Nanobody substitutions against an antibiotic biosynthesis monooxygenase

The starting design is a 121-residue nanobody modelled across a helix, a loop and a strand of an antibiotic biosynthesis monooxygenase from an Actinomycetota bacterium. The target sequence may be a single domain of that protein. All structures here are computed, and every statement about binding rests on a prediction of the interface, with nothing measured.

Target sequence: MIVEHALFTIRAGSEADFEAAFEQARLVIATSQGFGSLNLSRCIETPEQYLLLVEWDTLEDHTVGFRESELFVEWRRILSPYFDSLPEVTHFTPLTRS

Starting nanobody: QVQLVESGGGLVQAGGSLRLSCAASGFISSNTVFRWYRQAPGKEREWVAAIIWSSGKTYYADSVKGRFTISRDNAKNTVYLQMNSLKPEDTAVYYCNVVMAPDLNETENYWGQGTQVTVSA

Backbone model:
Amino acid sequence: MIVEHALFTIRAGSEADFEAAFEQARLVIATSQGFGSLNLSRCIETPEQYLLLVEWDTLEDHTVGFRESELFVEWRRILSPYFDSLPEVTHFTPLTRS
Amino acid sequence: QVQLVESGGGLVQAGGSLRLSCAASGFISSNTVFRWYRQAPGKEREWVAAIIWSSGKTYYADSVKGRFTISRDNAKNTVYLQMNSLKPEDTAVYYCNVVMAPDLNETENYWGQGTQVTVSA
């Protein structure tokens, strides 16, 4: 299990519309192989920024399975109208065994 | 809480068909995705198909496209997997999975116990 860390910067004034669009986008990503869970949070200090955390079974489930799929095309179609800049994406291995 | 019970597995000859059912008990929200996974002995669990509960939109792994059809019956809280033109490589335990997202910051994941599908040459 790995954690995708995605930081979105949303065009000022589009935050509510982005959050509404995300309701649809999360169903798309949830159909993907290896998808576990997601959490979307809004930055307190910089309210146009959002943190998306996604749990994947493997890194390749995200970087190949999802990112190279028609699901990702749909994900970008739903969300990209609200982006001020390209999302910043990194991946993490949890340090705690469970 | 949601409980999932798979049924419909069995032994079938290559080229045959089976229909799997996944009956969900408990509350199923409109923000729910059902998925079918399968696991052959000694292999990793493999995603097969998914359906968005509210819209009925479907997605398939390349290995099963054109042969398998996922569908739903909202009144029965049940999802089906119609498997046609079965091949020996489809032999696996098939698992039903539910992903519910009651909130933007919350995801719930439920798994059934699985049903065995065996395809003989």

Numbering runs sequentially along each chain and follows no antibody scheme. The binder's Val33, Ala50, Ile52 and Tyr59, from CDR1 and CDR2, gather around target Thr31 on the helix. Binder Arg35 and the framework residues Tyr37 and Trp47 hydrogen bond to the target backbone from Thr31 through Phe35. CDR3 runs along the target strand from Gly36 to Leu40 and reaches the helix at Phe22, Glu23 and Arg26. Each candidate is built on, and compared with, the best design so far, called the parent sequence. All substitutions are in the binder.

Candidate 1. Asn105Thr changes a CDR3 residue whose backbone hydrogen bonds to target Asn39. The candidate comes out behind in the prediction. Thr105 only grazes Asn39, and two nearby contacts with target Arg26 disappear: the backbone hydrogen bond from binder Ala101 and the packing of binder Leu104. In this sequence, the branched side chain may shift how the loop lies.

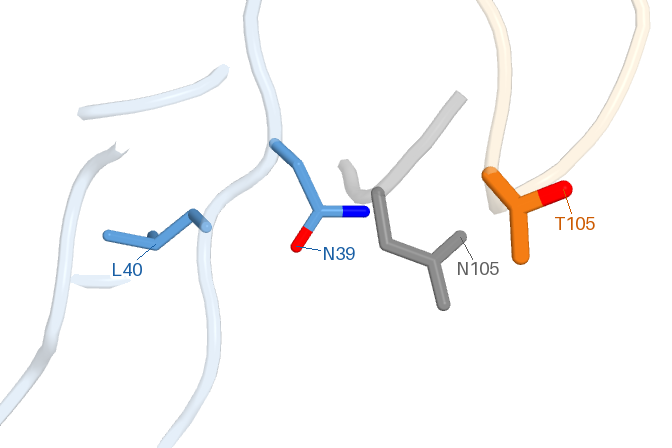
Asn105Thr beside target Asn39 and Leu40, with the old side chain in gray, the new one in orange and target residues in blue. Dashes in these pictures mark polar contacts in a single prediction; some don't hold up in repeat predictions, and the text doesn't count them.

Candidate 2. Ile52Pro replaces a CDR2 side chain that packs against target Leu27 and Thr31. Computed binding goes down, and the model cannot place the nanobody with confidence. Proline restricts the backbone and has less reach than isoleucine, either of which could spoil the fit against the helix.

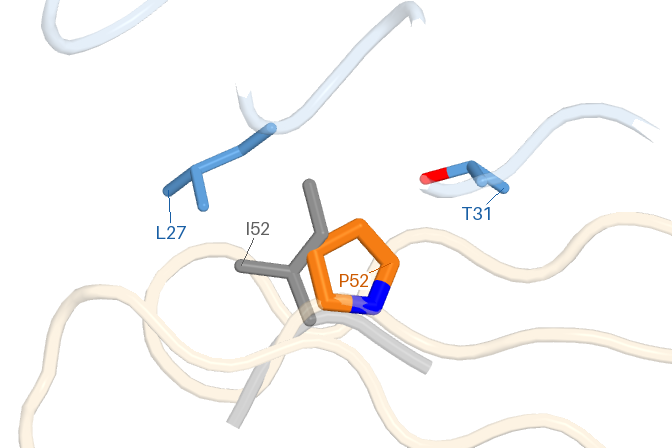
Ile52Pro with target Leu27 and Thr31.

Candidate 3. Leu104Ala shortens a CDR3 residue that rests on target Phe22, Glu23 and Arg26 and forms a backbone-to-backbone hydrogen bond with target Leu40. This is expected to be a weaker binder. Ala104 just brushes Glu23 and Arg26, the Leu40 bond is gone, and binder Ala101 and Asp103 lose their backbone bonds to Arg26. The leucine side chain probably anchors the loop so that these backbone groups can reach their partners.

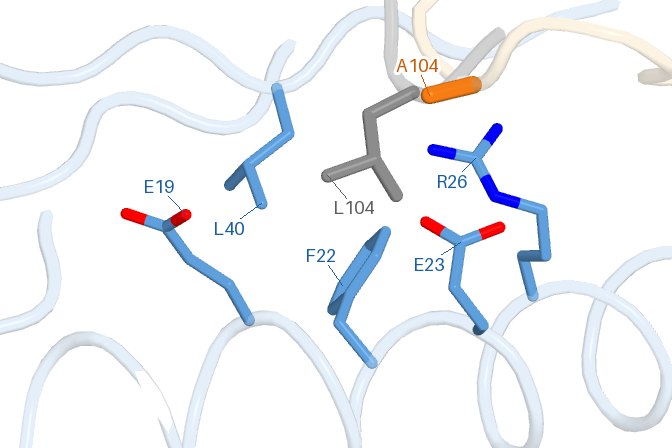
Leu104Ala among target Phe22, Glu23, Arg26 and Leu40.

Candidate 4. Ile52Ser puts a small polar residue where isoleucine meets target Leu27 and Thr31. It scores far below the parent sequence. No reliable pose emerges, but a plausible reason is that serine offers too little nonpolar surface to cover this part of the helix.

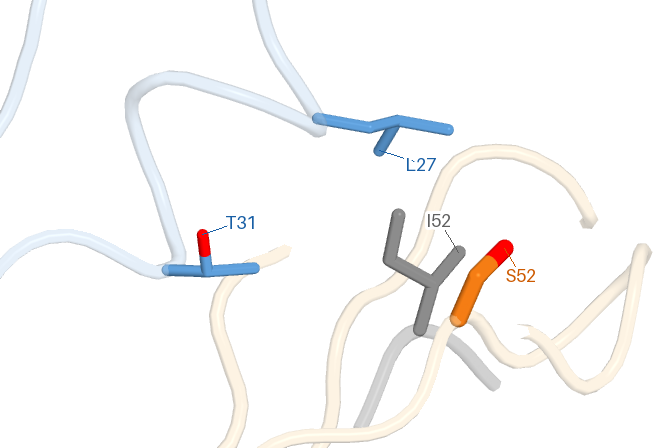
Ile52Ser next to target Leu27 and Thr31.

Candidate 5. Arg35Leu alters the CDR1 residue that packs on target Thr31 and hydrogen bonds to the backbone of target Ser32 and Phe35. The modelled interaction gets much weaker, and the binding position becomes uncertain. Leucine keeps some nonpolar bulk but cannot donate hydrogen bonds from its side chain, as the long arginine does to the target loop.

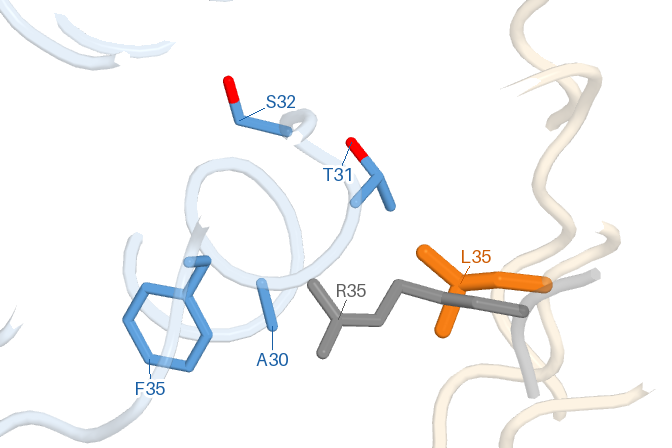
Arg35Leu with target Ala30, Thr31, Ser32 and Phe35.

Candidate 6. Asn105Asp places a negative charge on the residue whose backbone bonds to target Asn39. The prediction puts it behind the parent sequence, with no dependable pose to inspect. Aspartate has nearly the shape of asparagine, so the charge or the loss of the amide donor may be responsible.

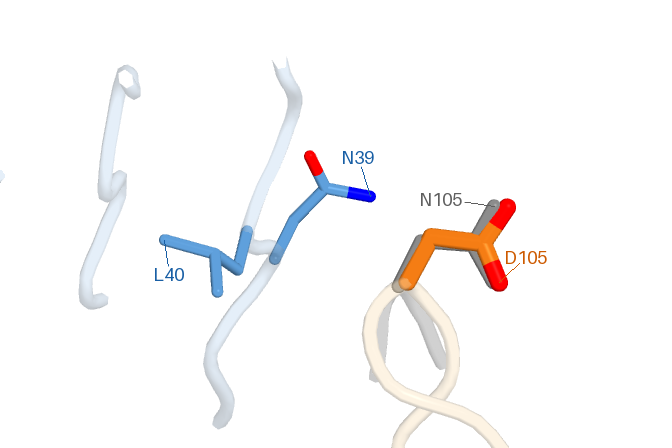
Asn105Asp near target Asn39 and Leu40.

Candidate 7. Asn31Tyr/Arg35Asp changes two CDR1 residues. Asn31 lightly touches target Glu23, Arg26 and Leu27, while Arg35 contacts target Thr31 and the loop backbone. Computed binding falls sharply, and the complex has no well-defined arrangement. A short acid is a poor stand-in for arginine beside backbone carbonyls, which could account for the drop, but the tyrosine's share cannot be separated out.

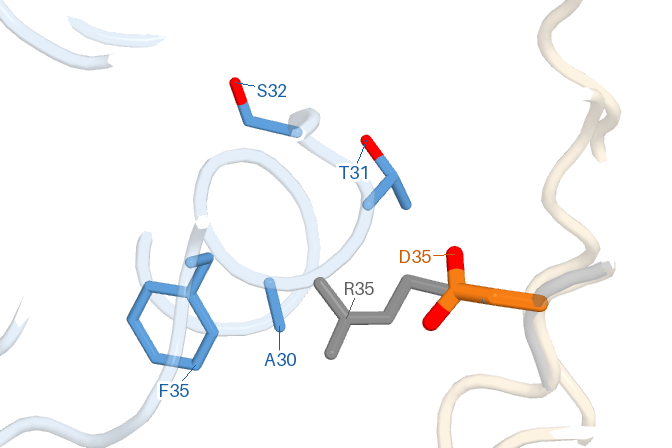
Arg35Asp laid onto the parent pose, with target Ala30, Thr31, Ser32 and Phe35.

Candidate 8. Arg35Glu/Asn105Phe reverses the charge facing the backbone of target Ser32 and Phe35, and adds an aromatic ring at the position bonded to target Asn39. The pair comes out far behind in the prediction, without a trustworthy pose. Glutamate cannot supply arginine's hydrogen bond donors, so the result fits the other changes at position 35 and says little about phenylalanine at 105.

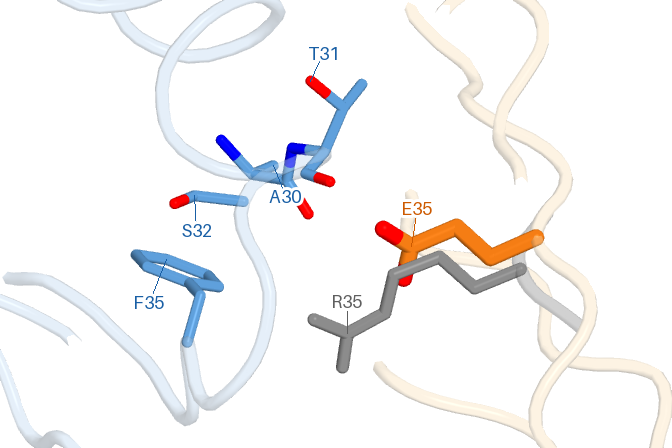
Arg35Glu beside target Ala30, Thr31, Ser32 and Phe35.

Candidate 9. Glu106Leu exchanges a CDR3 residue that makes only glancing contact with target Leu38. Computed binding is essentially unchanged. Leu106 touches Leu38 just as lightly, which suggests that neither charge nor nonpolar surface matters much here. The parent sequence keeps Glu106.

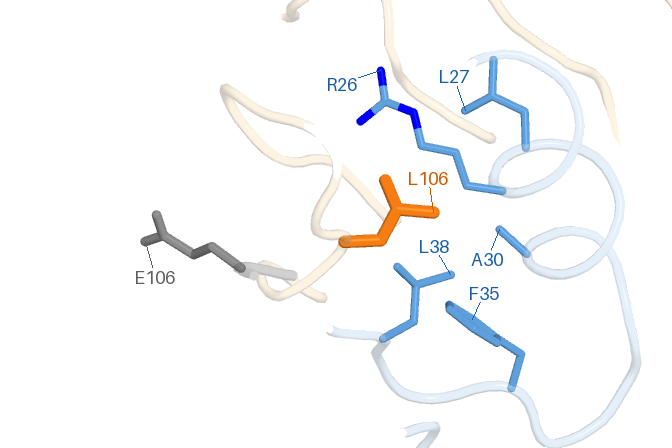
Glu106Leu, with the earlier binder laid onto the new pose, near target Arg26, Leu27, Ala30, Phe35 and Leu38.

Candidate 10. Arg35Ser puts a short hydroxyl side chain in place of the arginine that reaches across target Thr31 to the loop backbone. It is expected to be a much weaker binder, and the model settles on no clear placement. Serine can donate a hydrogen bond, so polarity alone seems insufficient. Arginine's length and multiple donors probably both count.

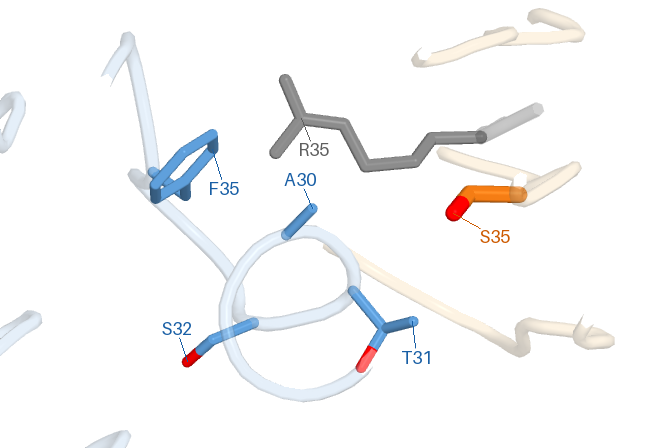
Arg35Ser with target Ala30, Thr31, Ser32 and Phe35.

Candidate 11. Ile52Leu keeps the size and nonpolar character of the side chain on target Leu27 and Thr31, but moves its branch point. The candidate scores far below the parent sequence and yields no convincing pose. Isoleucine's particular shape seems to matter, although there are no contacts to explain so large a drop.

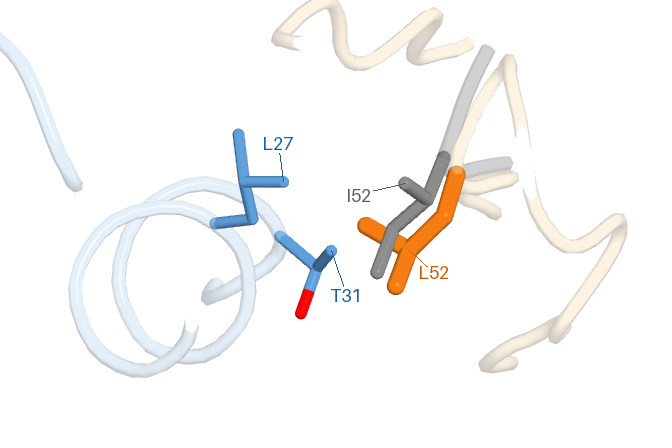
Ile52Leu against target Leu27 and Thr31.

Candidate 12. Asp103Ser removes a negative charge from a CDR3 residue whose backbone hydrogen bonds to target Arg26. Computed binding goes up. Ser103 makes the same backbone bond, so the contacts do not explain the gain. A small neutral residue may suit the loop better, or may avoid repulsion from nearby target Glu23. The substitution is carried forward into a new parent sequence.

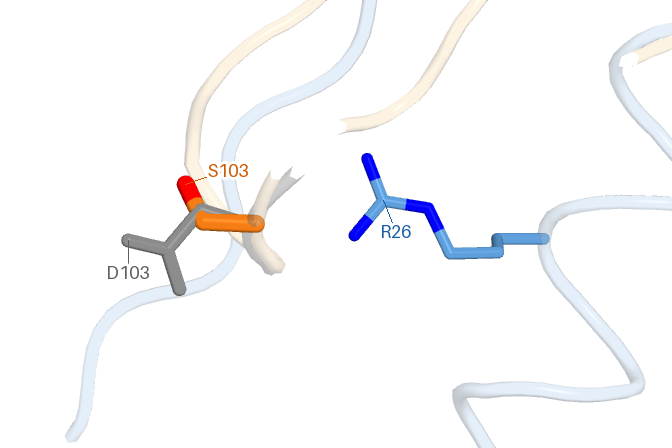
Asp103Ser beside target Arg26.

Candidate 13. Ala101Leu/Asn105Thr changes two CDR3 residues. In the parent sequence, Ala101 packs on target Arg26 and the Asn105 backbone bonds to target Asn39. The modelled interaction gets much stronger. Leu101 packs on Arg26 and also bonds to it through the backbone, while Thr105 packs on Asn39 in place of the earlier hydrogen bond. Elsewhere, binder Asn31 gains a hydrogen bond to Arg26 and binder Tyr59 gains contact with target Glu70. Leucine may cover the nonpolar stem of Arg26 and help seat the whole nanobody. Asn105Thr alone fell behind in candidate 1, but that sequence lacked Ser103, and Ala101Leu is not tested alone, so the gain belongs to the pair. Both join Ser103 in the parent sequence.

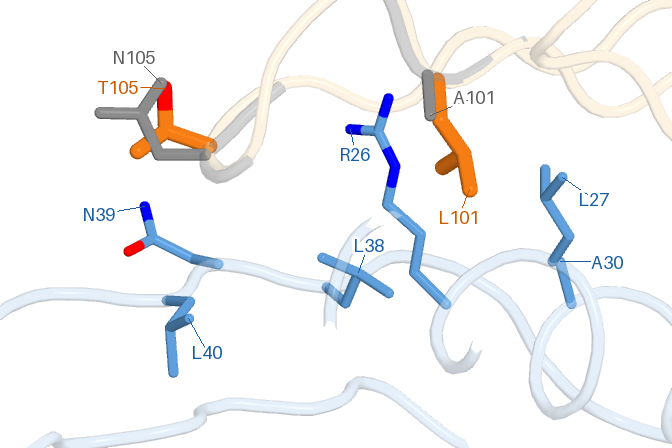
Ala101Leu/Asn105Thr with target Arg26, Leu27, Ala30, Leu38, Asn39 and Leu40.

Candidate 14. Ala50Gln/Ile52Pro alters two CDR2 residues, with Ala50 resting on target Thr31 and Ile52 now touching target Leu27, Val28 and Thr31. The candidate comes out far behind in the prediction, and its placement is unreliable. Proline at 52 was already unfavorable alone. Glutamine may also crowd Thr31, though its effect is not isolated.

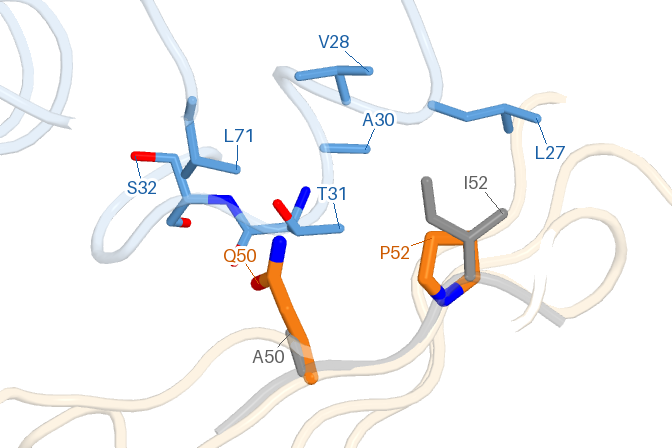
Ala50Gln/Ile52Pro laid onto the parent pose, with target Leu27, Val28, Thr31 and Leu71.

Candidate 15. Ile52Leu/Ser54Gly changes the isoleucine on target Leu27, Val28 and Thr31, together with a serine that skims Leu27. The design is expected to be a weaker binder. Leu52 keeps Leu27 and Thr31 but misses Val28, and Gly54 makes no consistent contact. Binder Leu101 picks up Leu27 and the Thr105 backbone bonds to target Asn39. Against that, binder Asn31, Val33 and Tyr59 lose their contacts with target Arg26, Ala30 and Glu70, respectively. This suggests a shifted fit on the helix and agrees with the earlier preference for isoleucine, though the glycine may contribute.

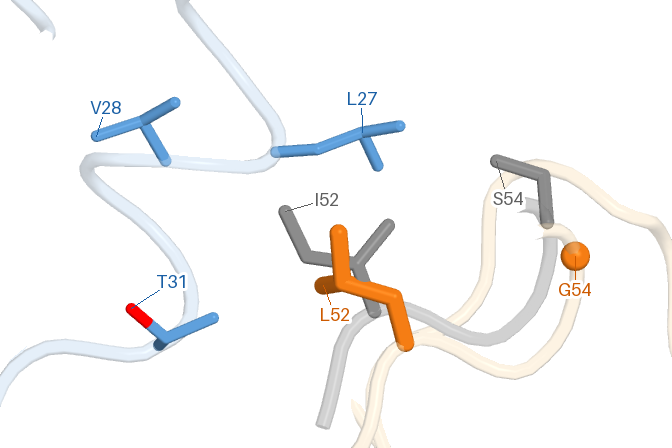
Ile52Leu/Ser54Gly near target Leu27, Val28 and Thr31.

Candidate 16. Tyr59Val/Thr107Val replaces a CDR2 ring that spans target Thr31, Glu70 and Leu71, and a CDR3 threonine that packs on target Ser37 and hydrogen bonds to the backbone of target Leu38. It scores below the parent sequence. Val59 reaches only Leu71. Val107 packs on Ser37 and Leu38 but has no hydroxyl to make the bond, and binder Leu101 gains contact with target Leu27. Either the shorter reach or the missing bond could explain the decline.

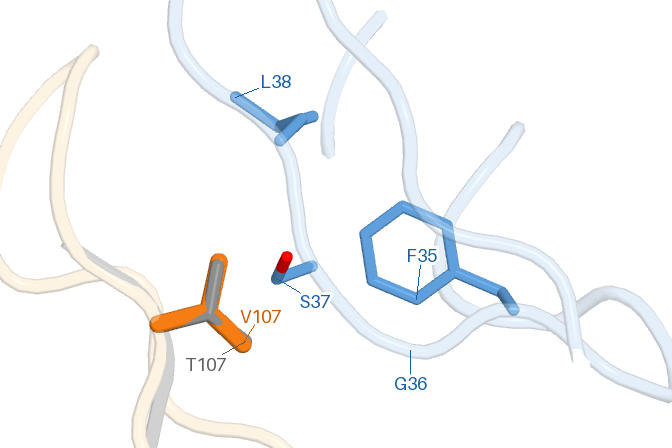
Thr107Val along target Phe35, Gly36, Ser37 and Leu38.

Candidate 17. Tyr59Asp puts a short acid in place of the ring lying on target Thr31, Glu70 and Leu71. The modelled interaction gets weaker. Asp59 retains only a faint contact with Leu71. Binder Asn31 loses its bond to target Arg26 and binder Arg35 stops packing on Thr31, although the Thr105 backbone gains a bond to target Asn39. As with valine, the lost reach of the ring is a likely cause, and a negative charge near Glu70 may add to it.

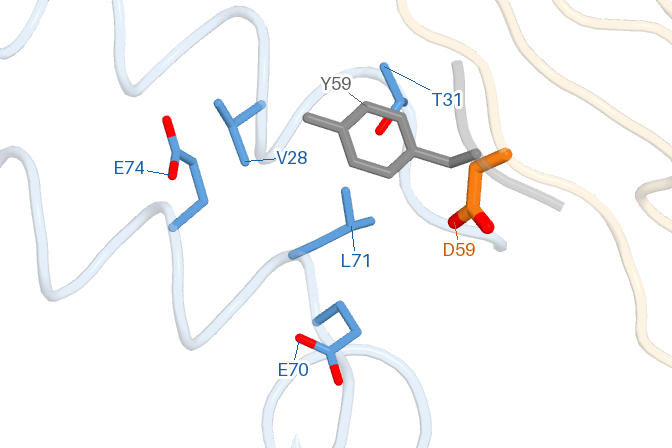
Tyr59Asp with target Val28, Thr31, Glu70, Leu71 and Glu74.

The best design overall is candidate 13, which carries Ala101Leu/Asp103Ser/Asn105Thr. It is predicted to bind far more strongly than the starting design, and its interface is modelled with confidence.

Final nanobody: QVQLVESGGGLVQAGGSLRLSCAASGFISSNTVFRWYRQAPGKEREWVAAIIWSSGKTYYADSVKGRFTISRDNAKNTVYLQMNSLKPEDTAVYYCNVVMLPSLTETENYWGQGTQVTVSA

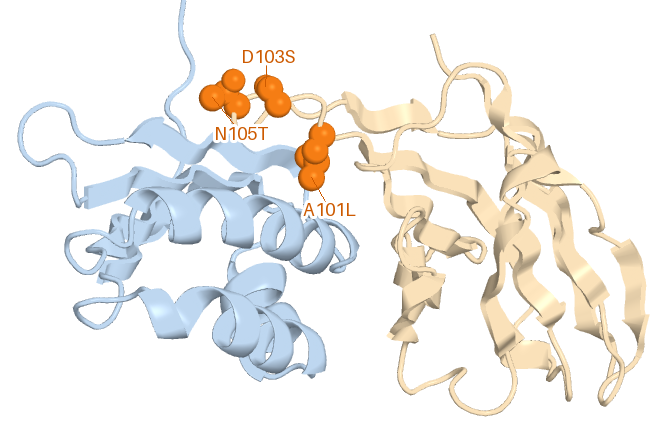
The final complex, with the target in pale blue, the binder in pale orange and the side chains that differ from the start as orange spheres.

The predictions favor a binder that covers the target helix around Leu27 and Thr31 while hydrogen bonding to the backbone of the following loop and strand. Binder position 35 calls for arginine, with its long reach and donors, and every candidate with a nonpolar, short or acidic replacement falls far behind. Position 52 favors isoleucine over proline, serine and even leucine. Position 59 favors a tyrosine ring spanning target Thr31, Glu70 and Leu71. Binder Val33, Tyr37, Trp47, Val99 and Asn109 also contact the target in both the starting and final models, but are untested.

In CDR3, the predictions favor leucine at 104 against target Phe22, Arg26 and Leu40, serine over aspartate at 103, and Leu101 together with Thr105. Position 106 accepts glutamate or leucine. Keeping Ala50 small and retaining the Thr107 hydroxyl are sensible precautions, though both rest on paired substitutions. The changes to avoid are removing Arg35, reshaping Ile52, shrinking Tyr59 or Leu104, and placing aspartate at 105.